Q: How does a small helical binder cover a site where aromatic and aliphatic side chains lie among lysines and polar loops? The target is a DUF4391 domain-containing protein from Bacteroidota.

Target sequence: MDIFDIPASARVGKVIPKNAFESYSNVKQKKLLTNLVARISWLYKLSPQTLNLKADEIKEIQIFKVELKIKEEIPLLLELIDKAIPYNIIFIIEKDTEIYLSTSVKHPHPLNENNSVIDWRFRTDWFQSNENKYSLNLKRNLDAVYHDFCNQLSGAPKMANKSLRDLVEYKQQLYTLEKEIEKLKASIANCKQFNRKVELNLRLNSVRDQLESLIKSPIMK

Starting minibinder: GEAELEEARRELRAAVAELEARHPDGVVPVREYLVIMMRFSGNRALNDEEFDWVMERAEEAARRAQ

A model of the two together, with the target as the first chain:
């Protein structure tokens, strides 16, 4: 099933054996591969040679399809594949007629350039494949193609005219503040001393204000 | 052109040979073969025959790693 309108010149169409990633997987990831994944397919390679588009920071984009045995989220498996492959990957995760899309912005690992460090993972909710609203606008250059796709998945319309790096940093800042709120709530719930609980609540309110401010004004300060 | 495709196929085989020469014990991670194939797929140099050949070598290396 092809949900993107991609030229035949970019088609790969090969099944990747699941064991390609086993040597890099921990026990949990290996169990997930066995129990959840029916097939991994390498559908397309988007590159200057296959699309006649220039590339700068984004050299290539691979499109993988992961067919599932059971409808579940698989972030740990996507992380495994993304870290193992030095190119940006757009994943189509499929169970029966439903899919979701995911892609990660990443950069080379400083100690091993063949490995990647994930900066942020974008994803959609599940949807019926015949109701796909997402597109790859194969114009200008590969960086623009990828940036536009990440914008579509981001849920941050105020960031549409900003760089991909700005979008990623915004998402990272949101996540950091949200995690701090979770930690403070847990500390407050476990705290028995009244004076300390008051201090923690003041801190919690401050972090909530920072989060609200960031959402209202996502421009990097 | 056809001459560029044949050269790319020679380069594919040379890259695999070089990879394997760097691992004289025959223990090569399957991921390394996949990355090589990604380098050569875009110009149609990676046909079914070449893909199968590379995957056979990857499977042999995986067996040695066990």

A: It has to bury nonpolar surface while leaving charged and polar groups with a partner or with water. All structures and outcomes here are computed, with each effect judged from a modelled interface and none measured.

Q: What does R31F do, in the binder's second helix?

A: Predicted affinity is about the same, so the start remains the running best. Arg31 lies against target Tyr24, Ala84 and Asn114, hydrogen bonding to the backbones of the latter two. Phenylalanine loses those bonds but adds target Phe21, so nonpolar contact may compensate.

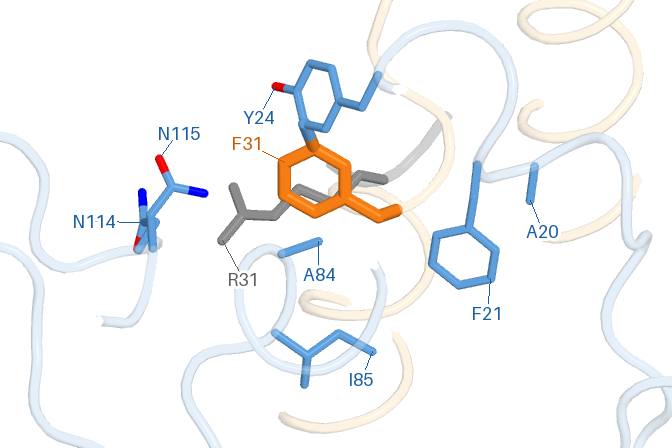
R31F near target Phe21, Tyr24 and Ala84, with the old side chain gray, the new one orange and target residues blue. Each close-up shows one of several predicted models, with close polar atoms joined by dashes; the text goes by what most predictions agree on, which may be fewer bonds.

Q: And L34S, along the same helix?

A: Predicted affinity decreases. Leu34 rests against target Phe21, whereas the serine variant cannot be placed reliably. A small polar group probably covers that ring poorly.

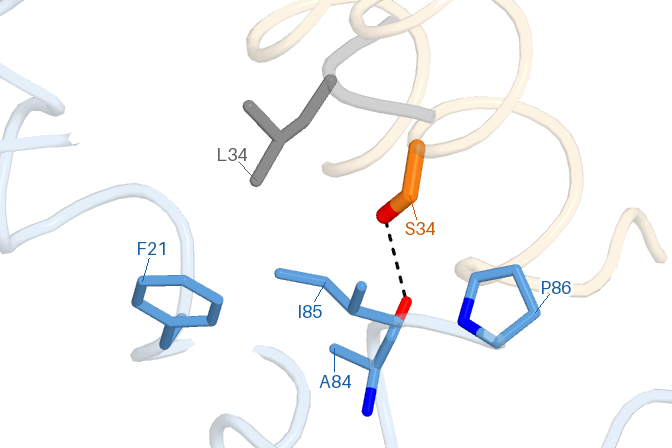
L34S beside target Phe21 and Ile85.

Q: What about R44G with L46I, in the third helix?

A: The pair leaves predicted affinity essentially unchanged. Position 44 has no lasting target contact either way, and Leu46 only grazes target Lys14 and Trp42, so Ile46 probably forfeits little by losing touch.

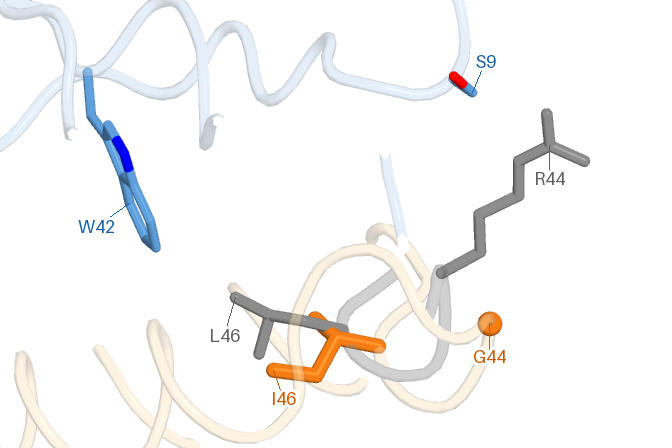
R44G and L46I with target Ser9 and Trp42.

Q: How do M38Y and S41D fare together, in the second helix?

A: They decrease predicted affinity. Met38 nestles among target Trp42, Gln62, Phe64, Ile85 and Tyr87, and Ser41 meets the same tryptophan. The variant has no dependable placement, and the two edits cannot be separated here.

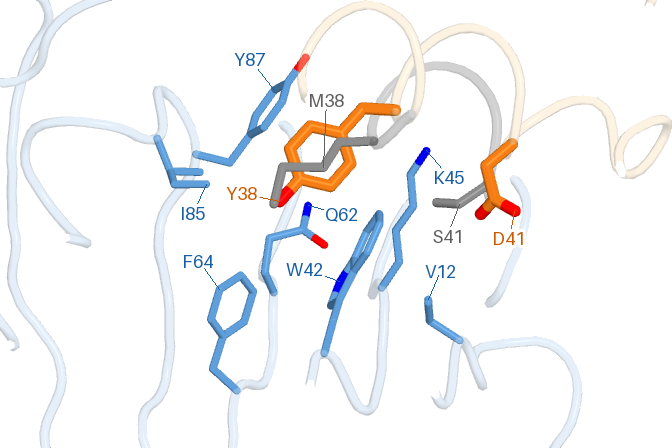
M38Y and S41D among target Trp42, Phe64 and Tyr87.

Q: And M38Y alone?

A: Predicted affinity decreases with this edit too, and the binding arrangement is again uncertain. A rigid phenol ring may not fit where flexible methionine does.

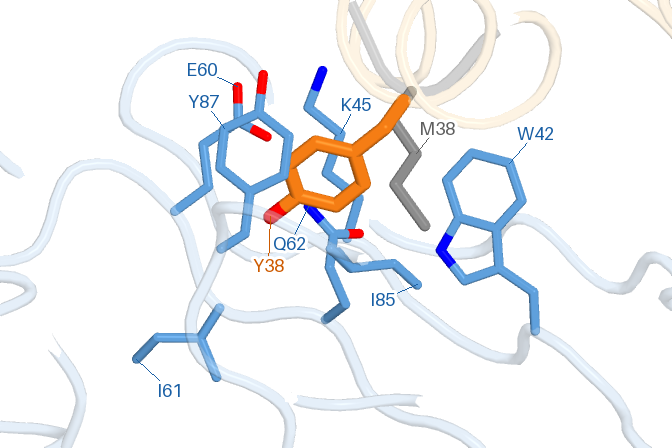
M38Y, overlaid on the earlier design's pose, near target Trp42, Gln62 and Tyr87.

Q: What happens with F51E, in the third helix?

A: There is little change in predicted affinity. Phe51 leans on target Lys14, which glutamate only brushes. That lysine's salt bridge moves from binder Asp48 to Asp52, binder Met55 leaves target Pro17, and binder Met37 reaches target Trp42. These gains and losses may cancel.

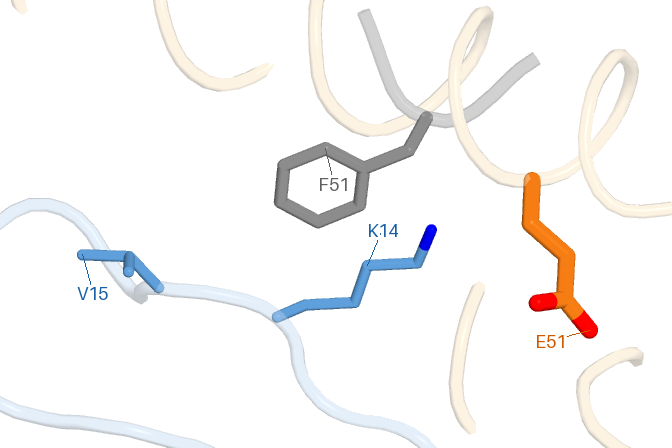
F51E beside target Lys14 and Val15.

Q: What does a charge do at position 34, with L34R?

A: It decreases predicted affinity. No trustworthy pose emerges to show what replaces leucine's contact with target Phe21. As with serine, a polar group seems ill suited to this nonpolar patch.

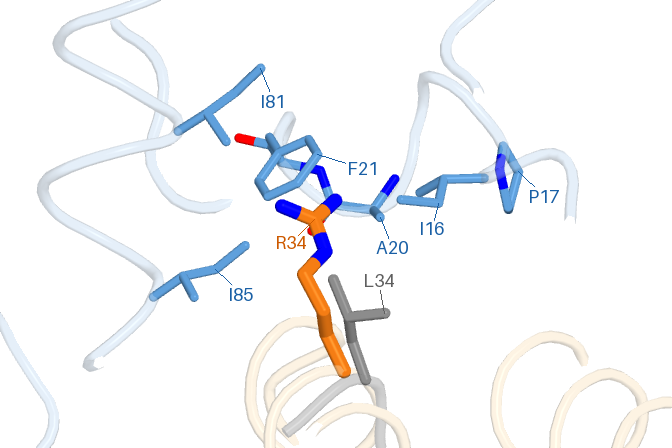
L34R, overlaid on the earlier design's pose, near target Ile16, Phe21 and Ile85.

Q: And M38T?

A: Predicted affinity decreases, and the variant's position on the target is unresolved. Short, branched threonine probably cannot reach toward target Phe64 and Ile85. Together with tyrosine, it suggests that both methionine's length and its flexibility matter.

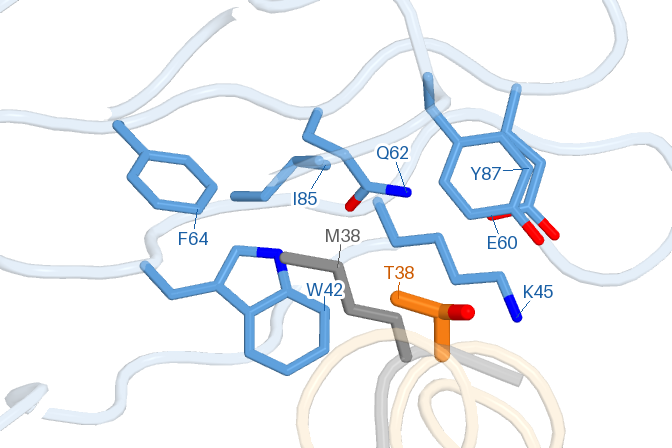
M38T among target Trp42, Phe64 and Ile85.

Q: What about R31I with Q66R?

A: Predicted affinity holds roughly level, leaving the start as the running best. Ile31 trades arginine's side-chain hydrogen bonds for contact with target Phe21 and Ile85 and a backbone bond to target Ala20. Meanwhile, binder Leu34 loses target Phe21, and binder Phe51 loses target Lys14. The binder's terminal residue 66 makes no sustained contact in either form.

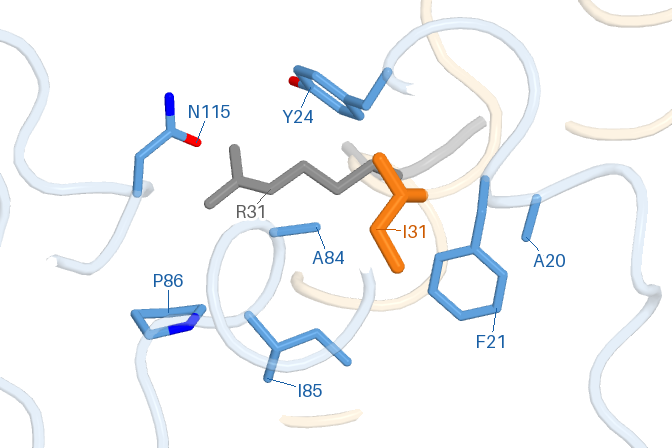
R31I near target Ala20, Phe21, Tyr24 and Ile85.

Q: What does G42D do, in the loop after the second helix?

A: Predicted affinity increases, and this becomes the running best. Glycine scarcely reaches the target, but aspartate lies against target Lys45, forms a salt bridge with it and hydrogen bonds to target Ser47. Pairing these polar groups with a carboxylate plausibly explains the gain.

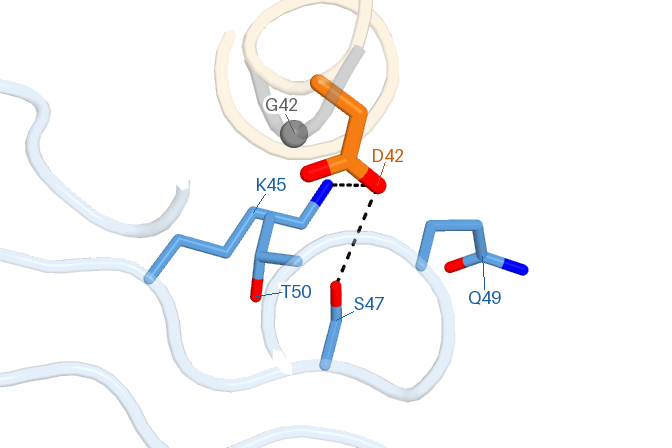
G42D beside target Lys45 and Ser47.

Q: With Asp42 carried forward, how does L34V fare?

A: The edit decreases predicted affinity. Leu34 now touches target Phe21 and Ile85, while valine only skims target Ala20. The binder shifts, and its Asp42 loses packing against target Lys45. Being nonpolar appears insufficient without leucine's reach.

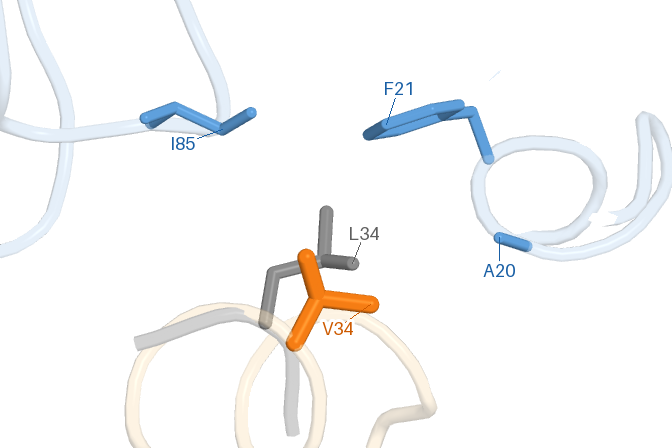
L34V near target Ala20, Phe21 and Ile85.

Q: And S41A with N47I?

A: Predicted affinity increases greatly, and both edits join the running best. Ala41 keeps serine's contact with target Trp42 and adds target Lys45. In the third helix, Ile47 settles against target Lys14, which asparagine hardly reaches. The pose shifts, bringing binder Leu34 onto target Ile16 and Trp42. Nonpolar groups may suit the lysines' hydrocarbon stems, though neither edit can be credited alone.

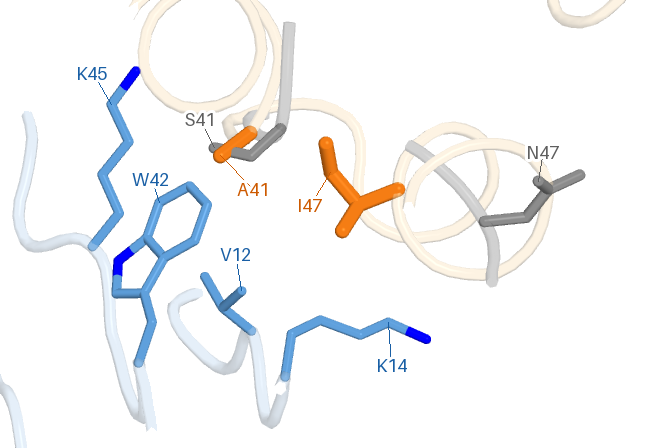
S41A and N47I with target Lys14, Trp42 and Lys45.

Q: What follows from R31I combined with D42G?

A: A large decrease in predicted affinity. Ile31 gains target Phe21 but loses hydrogen bonds to target Ala20, Ala84 and Asn114. Gly42 gives up the salt bridge to target Lys45 and the bond to target Ser47. Earlier variants point toward the lost aspartate, although this pair does not isolate it.

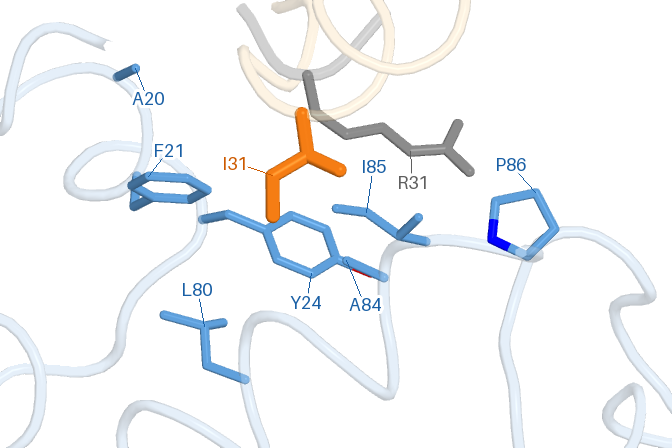
R31I near target Phe21, Tyr24 and Ala84.

Q: What about F51Y?

A: Predicted affinity increases, so Tyr51 enters the running best. The ring keeps its contacts with target Lys14 and Trp42, and tyrosine also touches target Val15 and hydrogen bonds to its backbone. The added hydroxyl probably secures the ring against this strand.

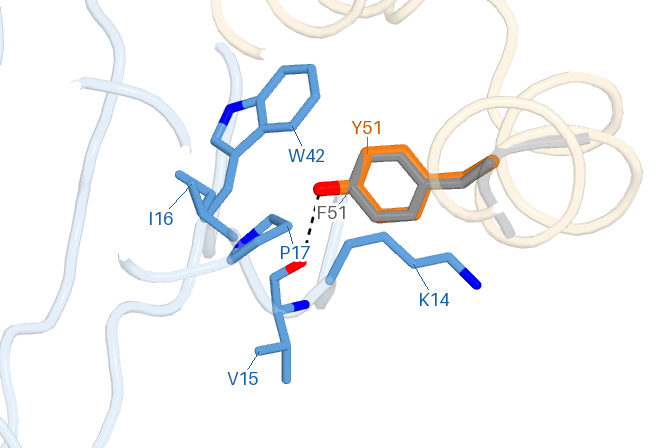
F51Y beside target Lys14, Val15 and Trp42.

Q: And A41V?

A: Predicted affinity decreases sharply. Valine retains target Trp42 and Lys45 and adds target Val12, but binder Met37 loses that tryptophan, and binder Asp42 no longer sits snugly against target Lys45 and Thr50. The branched side chain may wedge its neighbors away.

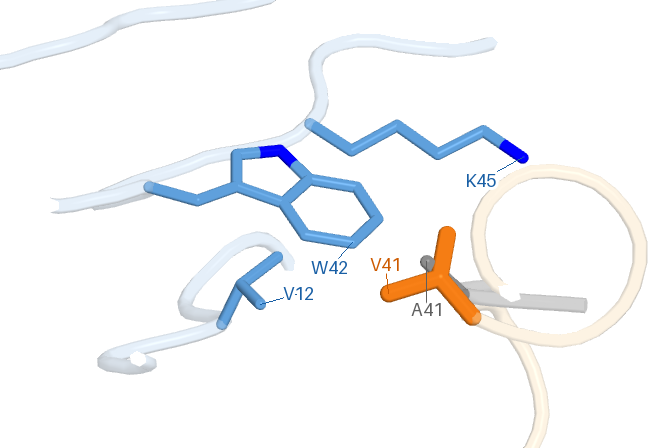
A41V among target Val12, Trp42 and Lys45.

Q: What does E60A do, farther along the third helix?

A: It makes no appreciable difference to predicted affinity and is not kept. Neither glutamate nor alanine engages the target consistently there.

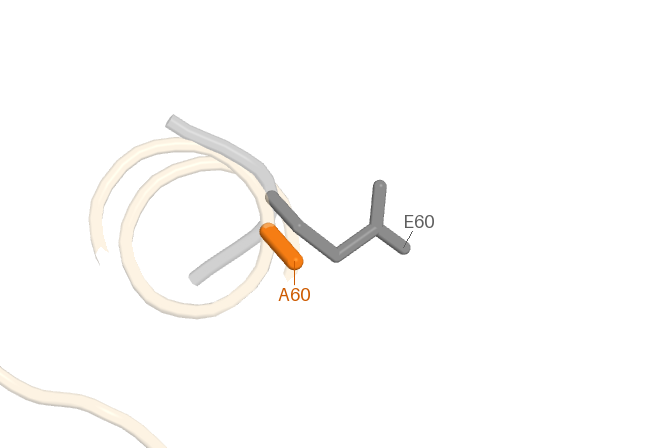
E60A, with no target residue close enough to be drawn.

Q: How do the loop edits P29S and D42H fare?

A: Together they decrease predicted affinity. Ser29 loosens proline's contact with target Ser23. His42 touches target Gln49 but lacks aspartate's bonds to target Lys45 and Ser47. The missing negative charge is a plausible cause, though the proline edit may contribute.

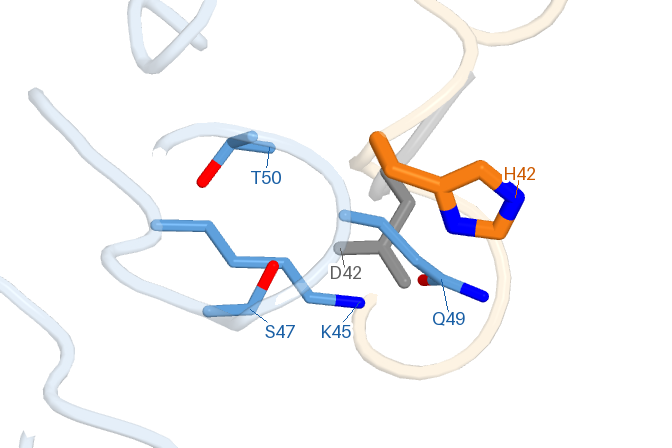
D42H near target Lys45, Ser47 and Gln49.

Q: Which design is best overall?

A: The one carrying S41A, G42D, N47I and F51Y. Its predicted affinity is far above that of the start, and its interface is modelled with confidence.

Final sequence: GEAELEEARRELRAAVAELEARHPDGVVPVREYLVIMMRFADNRALIDEEYDWVMERAEEAARRAQ

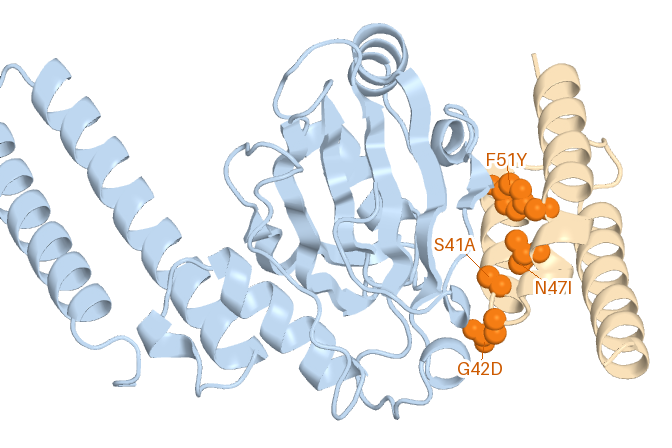
The whole final complex, with the target pale blue, the binder pale orange and side chains that differ from the start as orange spheres.

Q: What does this target want from a binder?

A: The predictions favor a closely fitted nonpolar center on the binder's second helix. Leu34 covers target Ile16, Phe21 and Trp42, flexible Met38 reaches among target Trp42, Phe64, Ile85 and Tyr87, and small Ala41 fits against target Trp42 and Lys45.

Around that center, they favor a carboxylate at binder position 42 for target Lys45 and Ser47, and tyrosine at 51 for the backbone of target Val15. Nonpolar Ile47 beside target Lys14 is favored in company with Ala41. Binder position 31 appears more tolerant, accepting arginine or a bulky nonpolar residue in the starting design, and the edits tried at 44, 46, 60 and 66 show little effect.

The predictions argue against shortening Leu34 or making it polar, replacing Met38 with a ring or a short branched residue, enlarging Ala41 to valine, and giving up the negative charge at position 42.